# Fitting a minibinder to a DUF4265 protein

A tryptophan sits near the N-terminus of our target, the DUF4265 domain-containing protein of Jiangella sp. DSM 45060. A strand, a loop and a helix of our 66-residue minibinder all gather around it.

Target sequence: MWARQLEESLFEICCIPFVVYDMALGDIVEASPSDHYTVLRTTRHSGRYTFRAYFGDTDHPAQAIYEQLTEAGALLEWSSPSLLAIDSADAAHAIFIAEFLGERASHGQLVYEKGFSEPLT

Starting binder: QPNYYYVRFPLEDYEEIEKRLKKNSDVSEALREALLKAIKAERSRAEDEDGDPPEERLRLARLRAR

Predicted complex (target, then binder):
Amino acid sequence: MWARQLEESLFEICCIPFVVYDMALGDIVEASPSDHYTVLRTTRHSGRYTFRAYFGDTDHPAQAIYEQLTEAGALLEWSSPSLLAIDSADAAHAIFIAEFLGERASHGQLVYEKGFSEPLT
Amino acid sequence: QPNYYYVRFPLEDYEEIEKRLKKNSDVSEALREALLKAIKAERSRAEDEDGDPPEERLRLARLRAR
């Protein structure tokens, strides 16, 4: 993941995480410059929440859903042509995004997962 | 100007994610396969990535930094 150096061993995550759990855009990590910038731990959470959605069907209205997520204030990055990383700004926003994704999934338009383990409260 | 670095996880962290995905009955087969492919690509980047970030990888960093 690309990150901005804040101090010698502190880095801010600058992309939406595609694979790791319990991480989000803007999280601060401790990483070792002498060990190829290997992450040791997350030192501060940004308060943002990550989702991942898959549009594996060519009949999906993926562009329309992408635009609707943007209008809802989400930040978005494509991992592949069919796998979208979704960033929500806080817990209330994440509840809204989860409800939006859940409704679209109930209509067979996508499948998704939460990139986080903690309940939204 | 900000200094950008590619941060990576220990190999065992990626292996643990792969193990959890393979056992997760709540994830659709299509999503599981897409996530496993993304993990494989991330492991490859974690091995080889040492250069400057491509411009497209900095889009969100620039939005949030300004």

The structures and outcomes here are a model's predictions, plausible but untested by experiment.

The binder's strand pairs with the target's backbone at Met1, Ala3, Tyr37 and Val39, while its three helices rest on neighbouring surfaces. Every replacement is made in the working design, the best binder so far, and only improved designs carry forward.

## Design 1: F9M and A61V

Problem: Would you expect F9M with A61V to loosen this binder's hold?

Solution: Yes, the predicted hold loosens. Just past the binder's strand, Met9 inherits the contacts of Phe9 with target Met1, Val20, Met23 and Val39. In helix 3, Val61 still meets target Cys14. A flexible chain may fill the hydrophobic patch less well than a ring, but either replacement could be responsible.

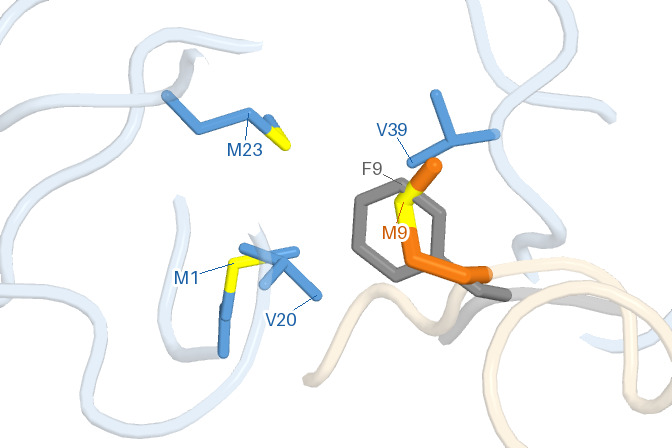
F9M, old side chain gray and new orange, with target Met1, Val20, Met23 and Val39 in blue. Only one of the repeated predictions is pictured each time, with dashes for its possible hydrogen bonds; the description keeps to bonds found in a majority of the models.

## Design 2: F9M and S28Y

Problem: If we swap in F9M with S28Y, does the binder hold on any differently?

Solution: Yes, its modelled grip weakens. Binder Met9 again keeps its neighbours, but loop residue 28 leaves target Val111 on becoming tyrosine, and binder Leu35 parts from target Arg52, Leu83 and Glu113. The added bulk may unsettle helix 2.

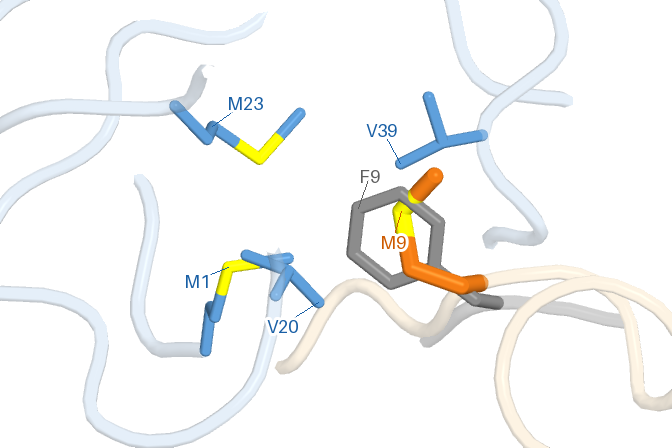
F9M beside target Met1, Val20, Met23 and Val39.

## Design 3: Y6F

Problem: Is the Y6F variant a poorer binder than the working design?

Solution: No, it is predicted to be about equivalent. This strand residue loses its hydroxyl and its hydrogen bond to the target's Met1 backbone, yet the ring still lies against Met1 and Trp2, which apparently suffices here. The working design keeps tyrosine.

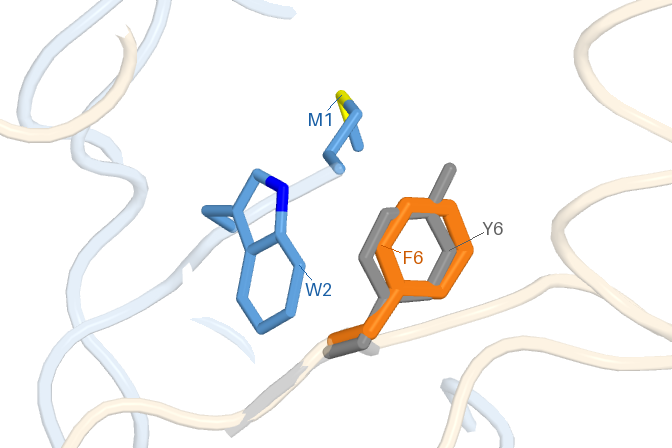
Y6F beside target Met1 and Trp2.

## Design 4: Y6V and A34M

Problem: Should Y6V with A34M loosen the hold?

Solution: Yes, the computed hold is far looser. Binder Val6 touches target Trp2 but neither touches nor bonds to Met1. Met34, in helix 2, meets target Tyr54 as alanine does. Losing the ring is a plausible cause, though methionine may contribute.

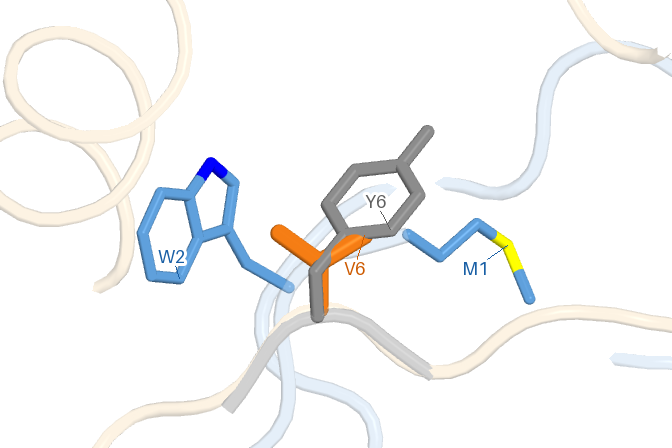
Y6V with target Met1 and Trp2.

## Design 5: A30P

Problem: With A30P swapped in, does the binder hold on differently?

Solution: Not really; the prediction is much the same, so alanine stays. Either residue rests on target Tyr54. Proline often disrupts helices, but this position lies early in helix 2, where it is probably easier to accommodate.

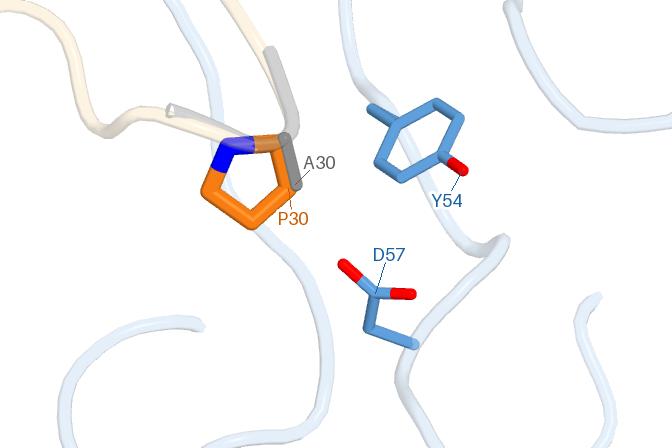
A30P near target Tyr54 and Asp57.

## Design 6: R8E and F9L

Problem: Do R8E and F9L make a poorer binder?

Solution: Yes, a poorer one in the model. Binder Glu8 preserves the strand's backbone pairing but gives up arginine's contacts with target His36, while the smaller Leu9 no longer reaches target Met23. Either loss could matter.

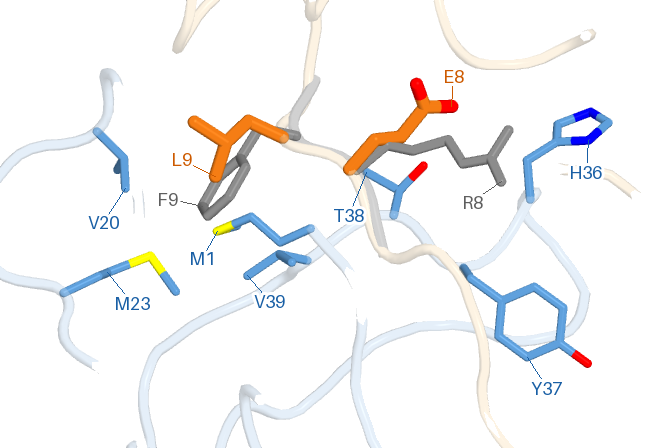
R8E and F9L among target Met1, Val20, Met23, His36, Tyr37 and Val39.

## Design 7: L31A

Problem: Would you expect L31A to loosen the grip?

Solution: Yes, it is predicted to loosen. From helix 2, leucine spans target Val111, Tyr112 and Glu113, whereas alanine touches Tyr54 and Val111. Binder Leu35 also loses target Arg52 and Glu113, suggesting that the longer side chain helps seat the helix.

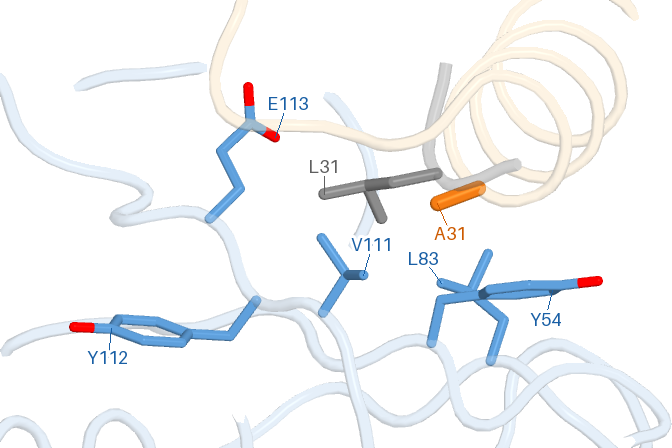
L31A among target Tyr54, Leu83, Val111, Tyr112 and Glu113.

## Design 8: G51N and P53W

Problem: If we introduce G51N and P53W, does the hold change?

Solution: Yes, the modelled hold slips. In the binder's long loop, Pro53 leans on target Trp2 and Gly51 grazes it, but neither new residue finds a lasting partner. Glycine and proline both shape backbones, so the loop may lose the turn that suits Trp2.

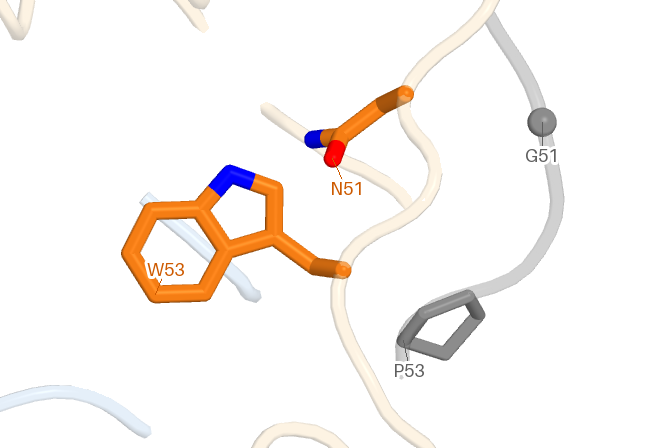
G51N and P53W, with the old binder overlaid on the new pose and no target residue near enough to draw.

## Design 9: E42I

Problem: Is the E42I variant a poorer binder?

Solution: Yes, its computed binding is poorer. Isoleucine in helix 2 keeps the contact with target Val19 but cannot make glutamate's hydrogen bond to the Met1 backbone. Binder Tyr6 loses its bond there too, so the target's N-terminus may be left short of polar partners.

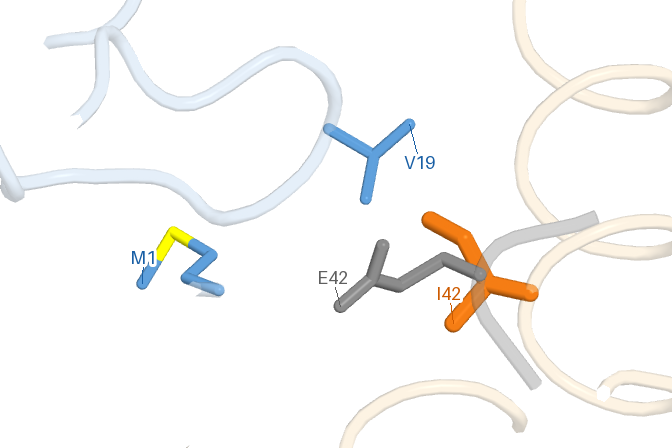
E42I beside target Met1 and Val19.

## Design 10: A30F and R64W

Problem: Might A30F with R64W loosen the hold?

Solution: Yes, the model predicts a looser hold. Binder Phe30 stays on target Tyr54. In helix 3, Trp64 spreads over target Cys14, Leu25, Gly26 and Arg48 but forfeits arginine's salt bridge to Glu12. That loss, or the bulk of either ring, may outweigh the added contact.

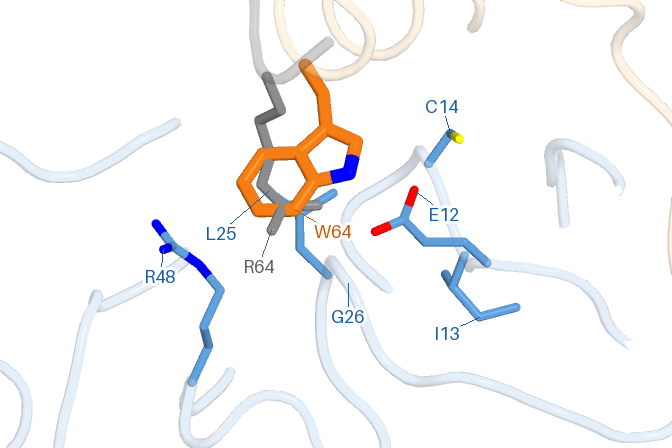
R64W among target Glu12, Cys14, Leu25, Gly26 and Arg48.

## Design 11: R64Y and A65L

Problem: If we swap in R64Y with A65L, does the binder hold on differently?

Solution: Yes, it is predicted to hold on better, and this becomes the working design. Binder Tyr64 trades the salt bridge for a hydrogen bond to target Glu77, rests on Leu25 and Leu75, and removes a positive charge near Arg48. Where Ala65 makes no steady contact, Leu65 reaches target Arg4, Glu12, Cys14 and Leu25. Fuller packing and less repulsion probably help, but we cannot credit either replacement alone.

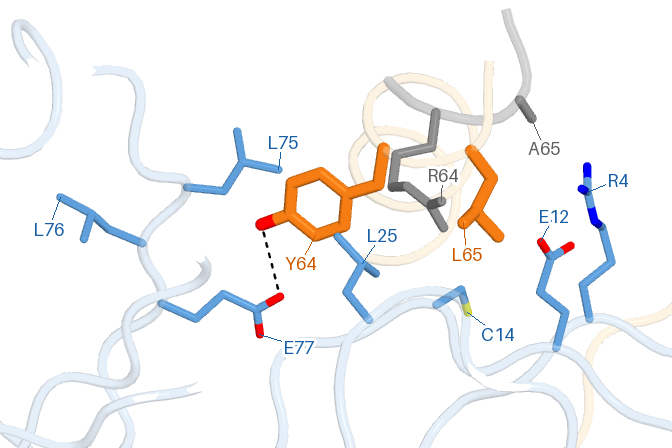
R64Y and A65L among target Arg4, Glu12, Cys14, Leu25, Leu75 and Glu77.

## Design 12: Y4W

Problem: Is the Y4W variant a poorer binder than the new working design?

Solution: No, it is a better predicted binder, and we carry it forward. Just before the binder's strand, tyrosine touches target Arg4 and Cys14, while tryptophan covers Trp2, Ala3 and Cys14. The broader ring seems to suit this largely nonpolar surface, even though binder Asn3 loses its backbone bond to target Gln5.

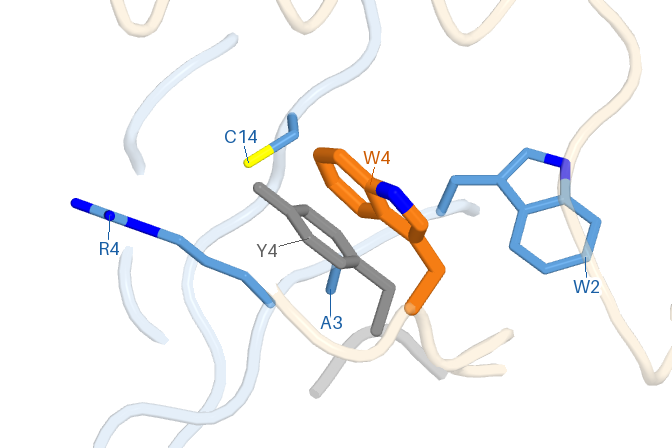
Y4W beside target Trp2, Ala3, Arg4 and Cys14.

## Design 13: I39F and R57N

Problem: Would you expect I39F with R57N to loosen the hold?

Solution: Yes, it loosens in the model. Phe39 in helix 2 keeps isoleucine's partner, target Val19. In helix 3, Arg57 lies along target Trp2 and Phe18 and forms a salt bridge with Glu77, whereas short, neutral asparagine only brushes Trp2. Lost reach and charge are the likelier explanation.

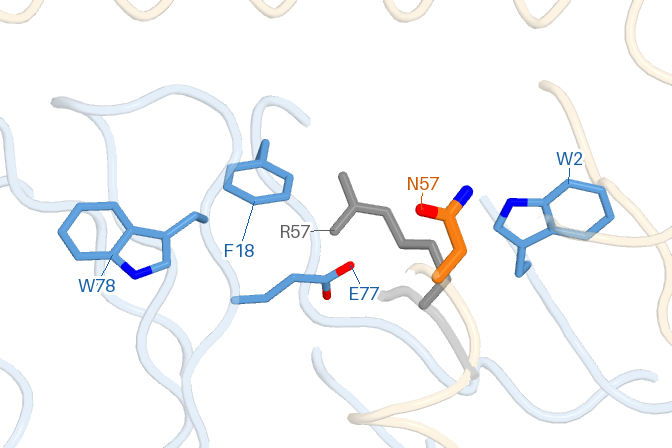
R57N near target Trp2, Phe18, Glu77 and Trp78.

## Design 14: Y6F

Problem: If we put Y6F into the present working design, does the hold change?

Solution: Yes, this time the predicted hold weakens. The ring again stays on target Met1 and Trp2 without its hydrogen bond, but binder Arg8 also loses a bond to target His36. Since binder Glu42 regains a bond to target Met1, the contacts do not clearly explain the difference from design 3.

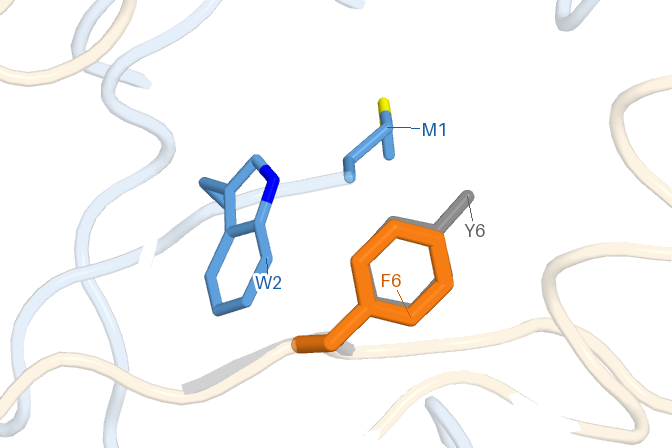
Y6F with target Met1 and Trp2.

## Design 15: Y14I and A61L

Problem: Do Y14I and A61L make a poorer binder?

Solution: Yes, a far poorer one by prediction. In helix 1, Tyr14 rests on target Val19, while isoleucine only skims Val19 and Val20. Binder Leu61 presses on target Cys14, which alanine scarcely reaches. Lost packing or new crowding may contribute, though neither obviously accounts for so large a drop.

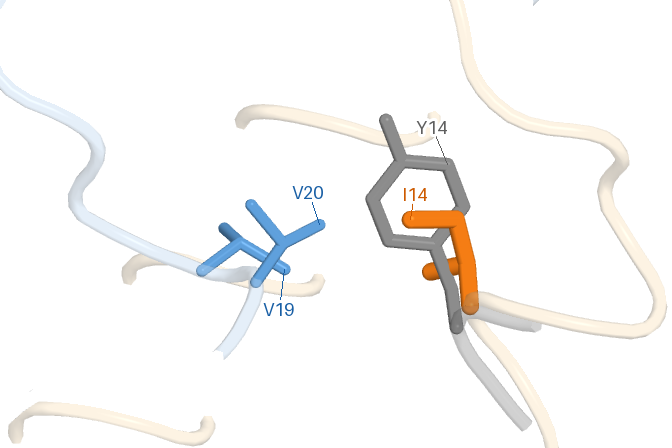
Y14I near target Val19 and Val20.

## Design 16: I17L and A30E

Problem: Should I17L with A30E loosen the grip?

Solution: Yes, the computed grip loosens. Leu17 in helix 1 keeps target Val20 and Tyr21 and adds Val19, which binder Tyr14 relinquishes. Binder Glu30 stays against target Tyr54, where partly burying a charge could be costly. The two effects cannot be separated.

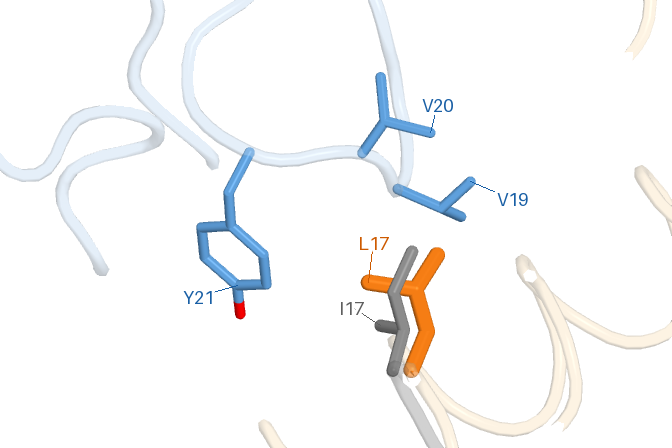
I17L beside target Val19, Val20 and Tyr21.

## What this target wants

The best predicted binder is design 12, which carries Y4W, R64Y and A65L.

Final sequence: QPNWYYVRFPLEDYEEIEKRLKKNSDVSEALREALLKAIKAERSRAEDEDGDPPEERLRLARLYLR

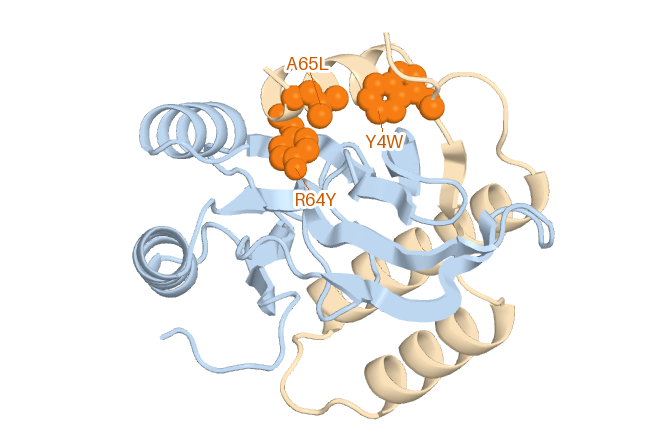
The final complex, target pale blue and binder pale orange, with the Y4W, R64Y and A65L side chains as orange spheres.

The predictions favor a backbone-paired binder strand, from Tyr5 to Arg8, with aromatic side chains in and beside it: Trp4 against target Trp2, Tyr6 bonding to target Met1, and Phe9 in the neighbouring hydrophobic patch. In helix 2, they favor leucine's reach at position 31 and polar glutamate at 42.

In helix 3, they favor long, positive Arg57 near target Glu77, and Tyr64 together with hydrophobic Leu65. In the final model Tyr64 bonds to target Glu12 instead of Glu77, so its exact partner is uncertain.

They discourage shrinking binder residues 6, 9, 14, 31 and 57, enlarging Ala61, and replacing the loop's Gly51 and Pro53, although most of these warnings come from paired replacements and remain tentative.